Scientist: The target is nucleoside 2-deoxyribosyltransferase from a Chloroflexota bacterium, and the site spans helix, strand and loop residues. The binder is a nanobody.

Target: MKVYLAARFTRRKEMQAYAEELIALGHGVTARWVTGPPQSSHHPDQVSGHSLAYEERVSVEDLKDVADADCIICFSEQPRETNTRGGRHVEFGLAVAADKRIILVGPRENVFHFLPVVENFRDWAALRKLLGAERAAAR

Starting nanobody: QVQLVESGGGLVQPRGSLRLSCAASGFTFPITRMSWYRQAPGKEREMVSTIRFILGIINYSDSVKGRFTISRDNAKNTVYLHMNSLKPEDTAVYYCNAKYRGVNPWGQGTQVTVSS

The predicted pose of the binder on its target:
């Protein structure tokens, strides 16, 4: 599968580790916000990224990366978390609308996470176990 | 493992009608999309119709719009293709395809022949 990882940006290093595990299982990762340039070299995250050209570029890239994926894995936060920007929810909605495979890791944050097509897992370890079993069955 | 079984193909006269069925079994999670494809001799396989279950969106190829109708029977996990006003160019093997989690299984196909 080609997989898009959706999570709050502060979890980027965690997503990089998961991307490596997905690649080891024979999947592709489409999320350039995760697999892009080394984090220490160019655009420190503490710089607000206020360039309009930068924001236009990354927003288009993220949408294209979602569109290119077969599956989205969304990593949720606790419900009513007010200190999140919410881009991951837009990515979730686009993936649902495009009939992609929808995986949610963590608690259901909103009513749409209850859609019957959402595969919900408590944590990454539970999801990795499923994905490992699917690889073995695929020969 | 999801299995798809097509049925209802056969020989039919031009401007006739036919109903294809695709029965899905062996799933423990919702199927999100089912599609009909066809392949005529010497041609590439092409999309005929799709039904997307989450939003209820139905699409048809231009060549079948107004003549073919896709429908679903939730109780039997079956999708139908109602084919009306059949033409010789509709002659093909018709395949069912589904989207189920990380896989897209195919049926074995059913032959439709419209006499010229």
């Amino acid at each position: 599968m080609k997989v898009y990882l959706a999570a709050r940006f502060t979890r980027r290093k965690e997503m990089q580790a998961y991307a490596e595990e997905l690649i080891a299982l024979g999947h592709g990762v489409t999320a350039r916000w995760v697999t892009g340039p080394p984090q220490s070299s160019h655009h420190p995250d503490q710089v607000s990224g206020h360039s309009l050209a930068y924001e236009e570029r990354v927003s288009v890239e993220d949408l294209k990366d979602v569109a290119d994926a077969d599956c989205i894995i969304c990593f949720s936060e606790q419900p009513r978390e007010t200190n999140t920007r919410g881009g991951r929810h837009v990515e979730f909605g686009l993936a649902v609308a495009a009939d992609k495979r929808i995986i949610l890791v963590g608690p259901r944050e909103n009513v749409f996470h209850f859609l019957p097509v959402v595969e919900n897992f408590r944590d990454w370890a539970a999801l990795r176990k499923l994905l490992g079993a699917e690889r073995a069955a695929a020969r | 493992q999801v299995q798809l079984v097509e049925s209802g193909g056969g020989l039919v006269q031009p401007r006739g009608s036919l109903r294809l069925s695709c029965a899905a079994s062996g799933f423990t999670f919702p199927i999100t999309r089912m599609s009909w494809y066809r392949q005529a001799p010497g041609k590439e396989r092409e999309m005929v119709s799709t039904i997307r279950f989450i939003l209820g969106i139905i699409n048809y190829s231009d060549s079948v719009k107004g003549r073919f109708t896709i429908s679903r029977d939730n109780a039997k996990n079956t999708v139908y293709l109602h084919m009306n006003s059949l033409k010789p160019e509709d002659t093909a093997v018709y395949y069912c395809n589904a989207k189920y989690r990380g896989v897209n299984p195919w049926g074995q196909g059913t032959q439709v022949t419209v006499s010229s």

Colleague: The site offers a nonpolar stretch from L115 to V118, alongside charged D99, K100, R101 and E119. Numbering is sequential along each chain, with no antibody scheme. All structures and binding effects here come from computation rather than measurement. Each step is compared with the parent sequence, the best design so far, and only improvements carry forward.

Scientist: What does F29M/R33K/R52F do?

Colleague: It is predicted to destabilize the complex severely. In the parent, F29 in CDR1 rests against target V117, V118 and E119, R33 grazes target D99, and R52 in CDR2 hydrogen-bonds to the target's A97 backbone. The variant has no reliable pose, and no substitution can be blamed alone.

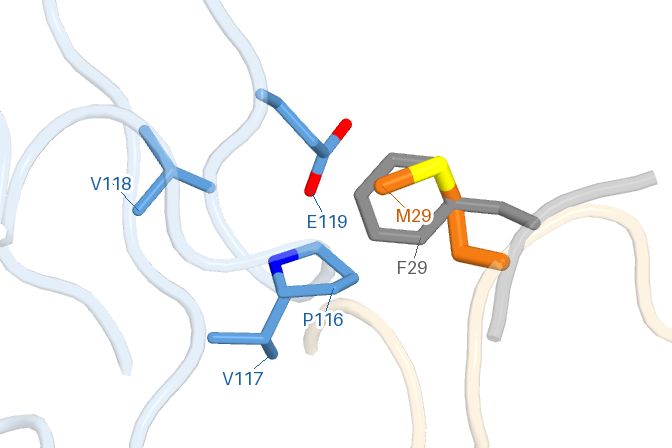
F29M near target P116 to E119, with the old side chain gray, the new one orange and target residues blue. The close-ups each come from a single predicted structure, whose polar contacts are dashed; the text counts only contacts that most of the models share.

Scientist: And G102A, in CDR3?

Colleague: The modelled interface is essentially unchanged. Glycine brushes target R101, and alanine adds only glancing contact with target M1 and E134. The parent stays.

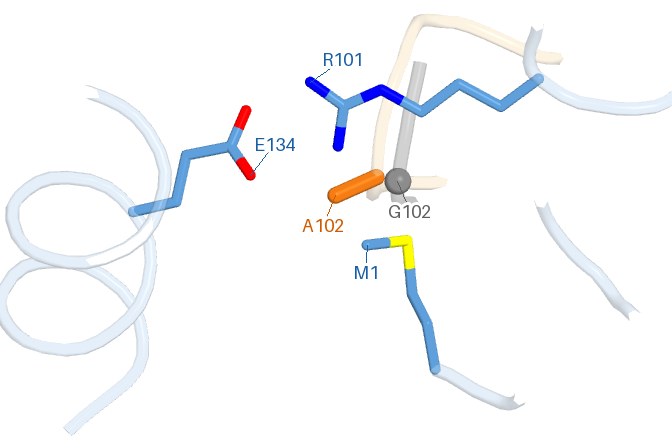
G102A beside target M1, R101 and E134.

Scientist: How about T32N/R33S/I54L?

Colleague: The modelled interface improves, making this the parent sequence. In CDR1, N32 trades threonine's packing on target V117 for a hydrogen bond to the target's K100 backbone, and S33 bonds to target D99. In CDR2, position 54 shifts from target V96 and V117 to L115. Binder K99 also gains a bond to the target's D99 backbone while leaving K100. Short polar groups may suit this loop, but the credit cannot be divided.

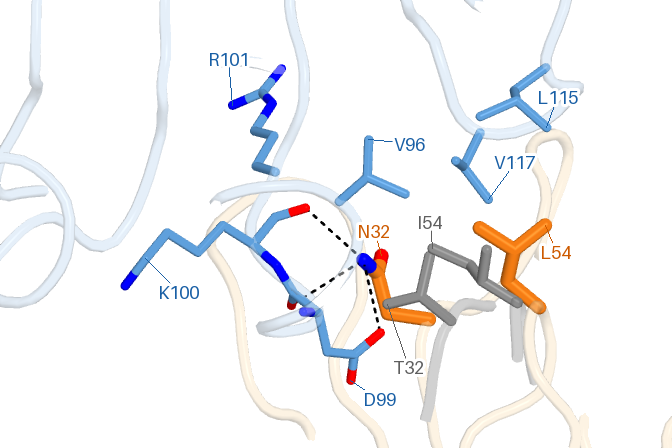
I54L and T32N among target V96, D99, K100, L115 and V117.

Scientist: What happens with R52L/L55R/G102P?

Colleague: The modelled interface deteriorates sharply. Leucine cannot make R52's side-chain bond to target A97, while binder L55 and G102 have only faint contacts to lose. Without a dependable pose, the cause stays uncertain.

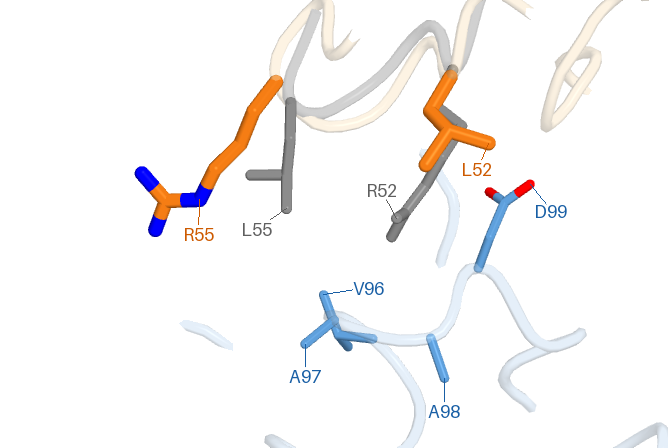
R52L and L55R laid onto the parent's pose, near target V96 to D99.

Scientist: And R52N/K99M/G102Y?

Colleague: Strong destabilization is predicted, with no trustworthy placement of the nanobody. Binder R52 and K99 both meet target D99 in the parent, so removing their positive charges may contribute.

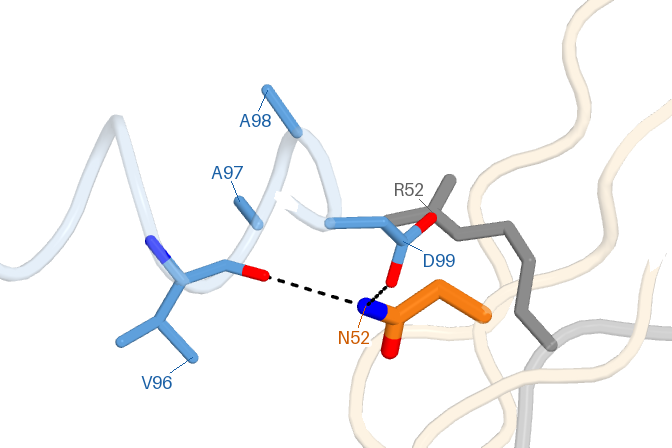
R52N beside target V96 to D99.

Scientist: What about R101Q in the binder's CDR3?

Colleague: This is predicted to destabilize the complex greatly. Glutamine relieves the like-charge pairing with target R101, but turns a salt bridge with target E119 into a neutral hydrogen bond. Binder N32 and S33 also lose their bonds to target K100 and D99, despite new contacts nearby. The salt bridge seems worth the repulsion.

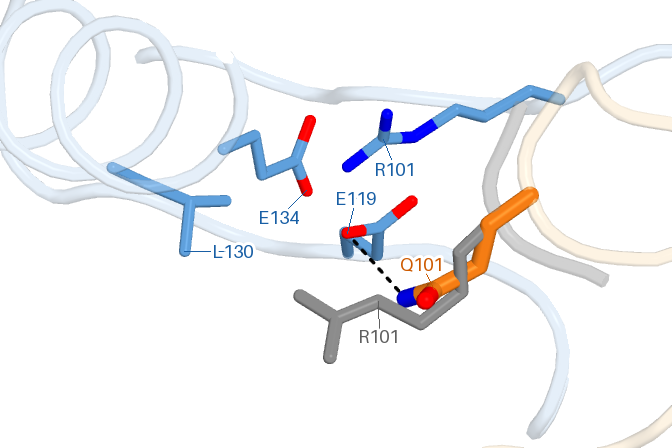
Binder R101Q with target R101, E119, L130 and E134.

Scientist: How does G102A fare in the present parent?

Colleague: Here it is predicted to stabilize the complex, and it is kept. Where glycine only skims target M1 and R101, alanine, with its added methyl, settles against target E134. The same substitution makes no difference in the starting design, so its value appears to depend on the surrounding sequence.

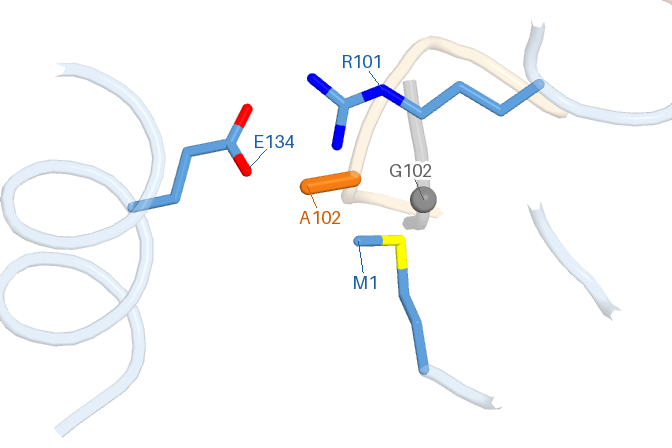
G102A near target M1, R101 and E134.

Scientist: And K99R, also in CDR3?

Colleague: The modelled interface deteriorates badly. Both residues form a salt bridge and a backbone hydrogen bond with target D99, so their own contacts don't explain it. Binder N32 loses its bond to that aspartate, perhaps disturbed by the bulkier arginine.

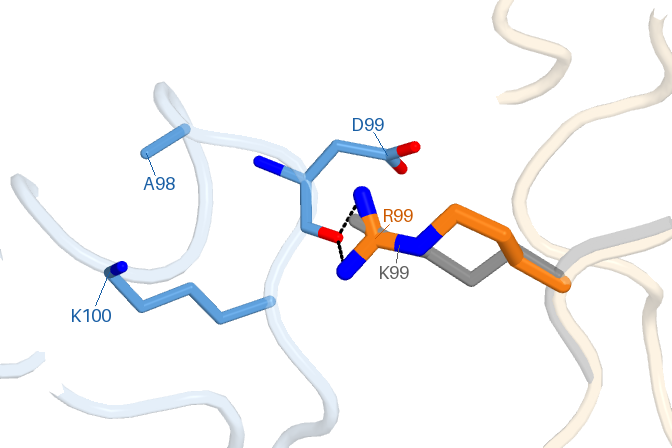
K99R beside target A98, D99 and K100.

Scientist: What does N32F do?

Colleague: It is predicted to destabilize the complex heavily, leaving no credible pose. Asparagine bonds to target D99 and the K100 backbone. A phenyl ring cannot do that, and may be too large here.

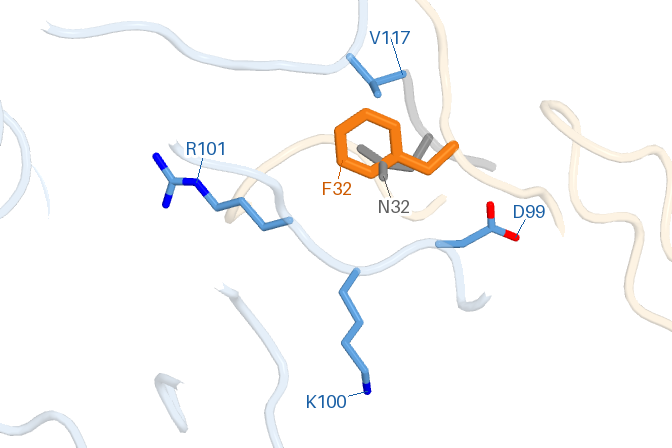
N32F among target D99, K100, R101 and V117.

Scientist: And P30Y, in CDR1?

Colleague: The modelled interface improves, and Y30 joins the parent sequence. Proline lies against target P116, whereas tyrosine covers both P116 and V117. Binder L54 now reaches P116 too. The broad ring probably buries more of this nonpolar stretch.

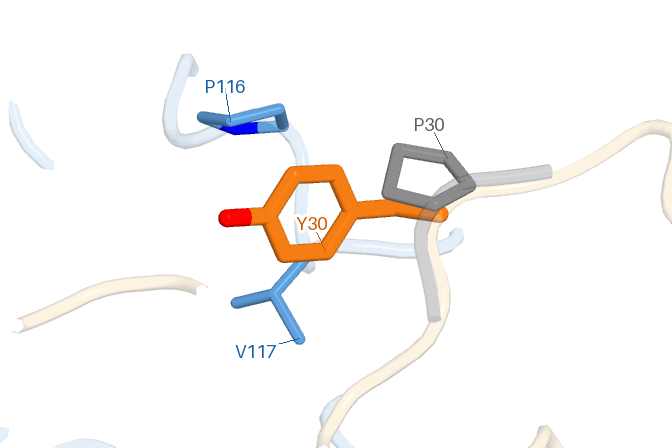
P30Y with target P116 and V117.

Scientist: Next door, what about F29L?

Colleague: A large destabilization is predicted. Phenylalanine spans target V117 to E119, while leucine holds no lasting contact. Being hydrophobic seems insufficient without the ring's reach and flat face.

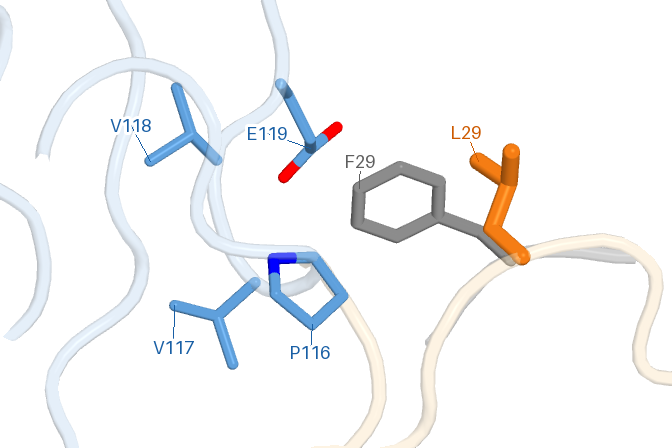
F29L beside target P116 to E119.

Scientist: How does F29M/R52N/R101N do?

Colleague: The modelled interface deteriorates drastically, and the pose becomes uncertain. This step removes the F29 ring and the arginines that bond to target A97 and E119. Any of these losses could matter.

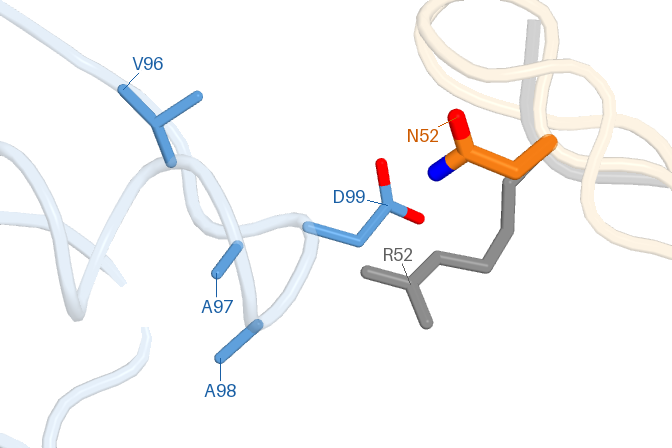
R52N superimposed on the parent's pose, near target V96 to D99.

Scientist: And R52Y alone?

Colleague: That is predicted to destabilize the complex substantially. Tyrosine still leans on target D99 but lacks arginine's bond to the A97 backbone. Binder N32 and S33 also lose their bonds to D99, suggesting that R52 supports the wider polar network.

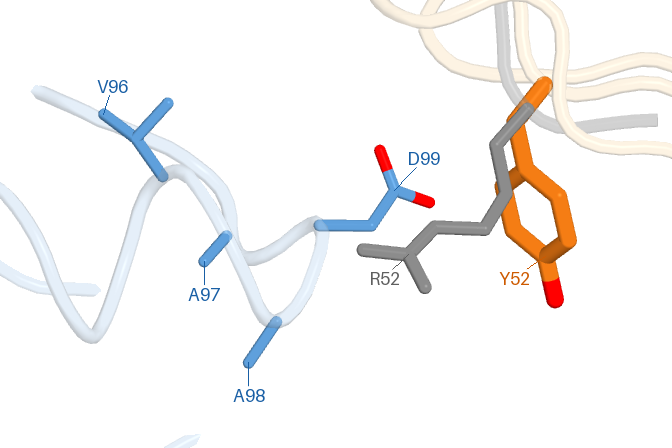
R52Y near target V96 to D99.

Scientist: What comes of F29I/Y30N/N32Q?

Colleague: The modelled interface deteriorates steeply. I29 retains only target E119 and N30 only target P116, so both let go of V117. Q32 keeps the backbone bonds but misses the side chain of target D99. Binder L54 and A102 lose contacts too. Lost aromatic coverage is plausibly part of the cost.

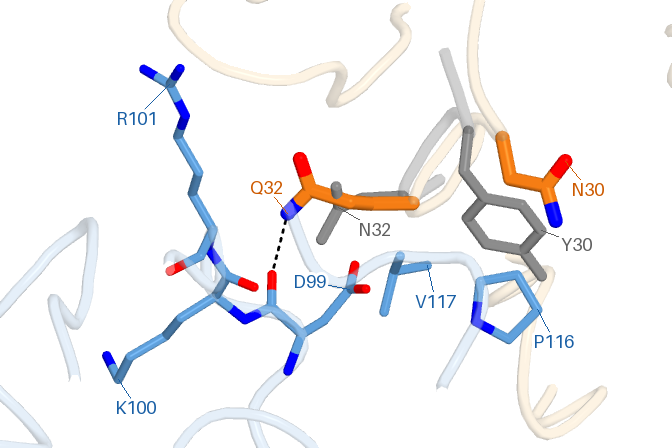
N32Q and Y30N with target D99, K100, P116 and V117.

Scientist: And F29G/N32T/A102D?

Colleague: Together they are predicted to destabilize the complex severely. G29 has no persistent contact, and T32 touches target D99 without asparagine's hydrogen bonds. D102 gains a salt bridge to target R101, but puts negative charge beside target E134, where alanine packs. Binder R52 also gains a salt bridge, while S33 and L54 lose contacts. The new charge pairs apparently cannot offset the losses.

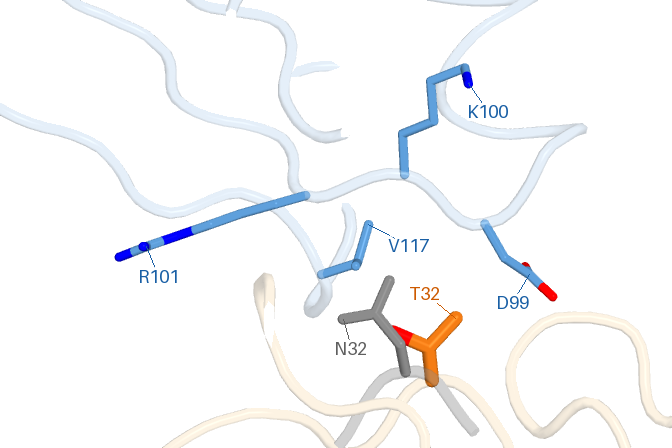
N32T among target D99, K100, R101 and V117.

Scientist: What about F29W/N32F/R52E?

Colleague: The modelled interface deteriorates greatly, with no convincing pose. N32F is already damaging alone, and E52 would replace arginine with a negative charge near target D99. Tryptophan's own effect cannot be separated.

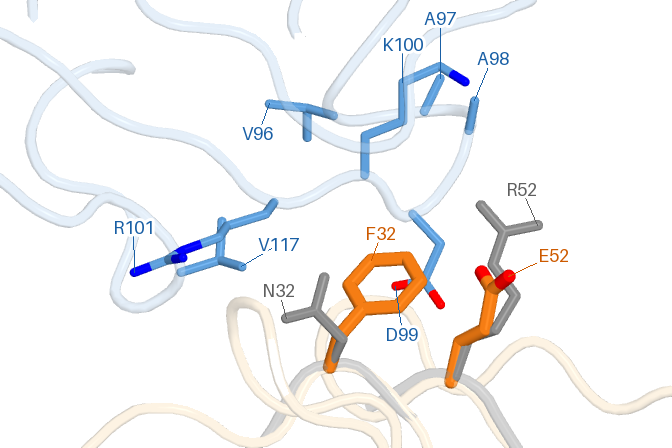
N32F and R52E laid onto the parent's pose, with target V96 to R101 and V117.

Scientist: And R52S?

Colleague: Serine is predicted to destabilize the complex strongly. It hardly reaches target D99 and loses the bond to target A97, while binder N32 loses its bond to the D99 side chain. As with tyrosine, what seems missing is arginine's long, charged hydrogen-bond donor.

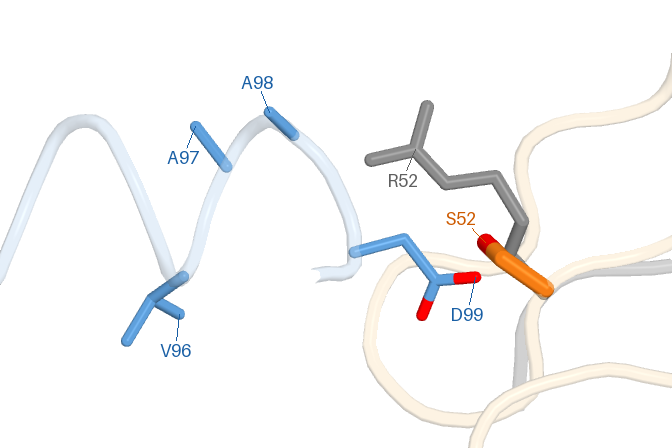
R52S beside target V96 to D99.

Scientist: What does L54V do?

Colleague: The modelled interface holds about level, so leucine stays. Valine contacts target V117 instead of L115 and P116. Binder N32 loses its bonds to target D99, while binder K99 gains packing there. Losing those bonds is therefore not always costly, which cautions against blaming them alone in other steps.

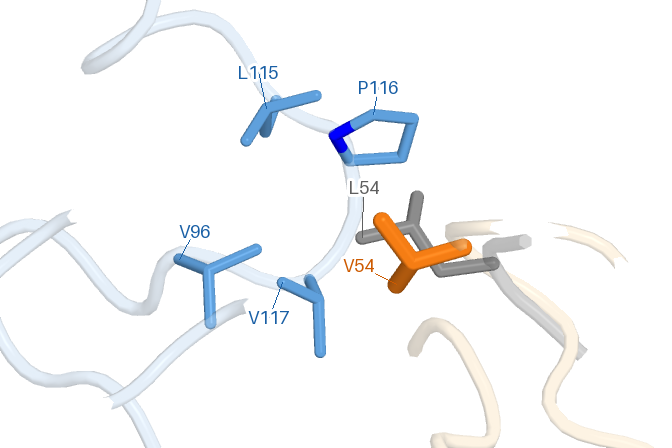
L54V with target V96, L115, P116 and V117.

Scientist: Which design is best overall?

Colleague: The one carrying P30Y/T32N/R33S/I54L/G102A. Its modelled interface improves greatly on the start and is confidently predicted, though real binding is unknown.

Final nanobody: QVQLVESGGGLVQPRGSLRLSCAASGFTFYINSMSWYRQAPGKEREMVSTIRFLLGIINYSDSVKGRFTISRDNAKNTVYLHMNSLKPEDTAVYYCNAKYRAVNPWGQGTQVTVSS

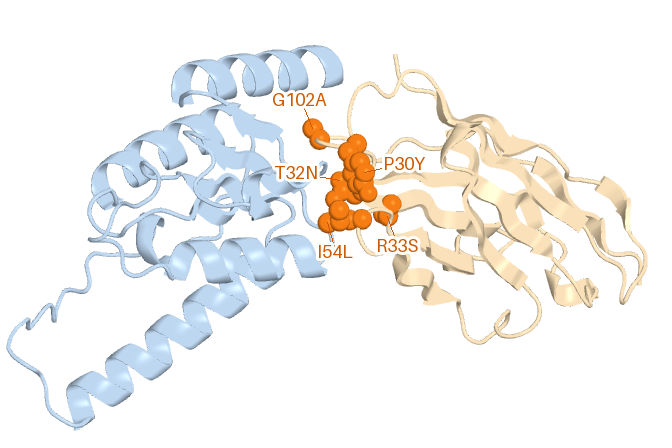
The whole final complex, with the target pale blue, the binder pale orange and side chains that differ from the start as orange spheres.

Scientist: So what does this target want from a binder?

Colleague: The predictions favor aromatic rings, F29 and Y30, over target P116 to E119, with leucine or valine at binder position 54. Around target A97 to K100, they favor hydrogen-bond donors: compact N32 and S33, whose benefit appears as part of a combined step, and positive R52 and K99. Binder R101 is preferred opposite target E119, and a small A102 against target E134 helps in the improved background.

They disfavor shrinking binder F29, putting a phenyl ring at 32, replacing R52 or neutralizing the binder's R101. Even exchanging lysine for arginine at 99 is predicted to be costly, so keeping the charge is not enough there.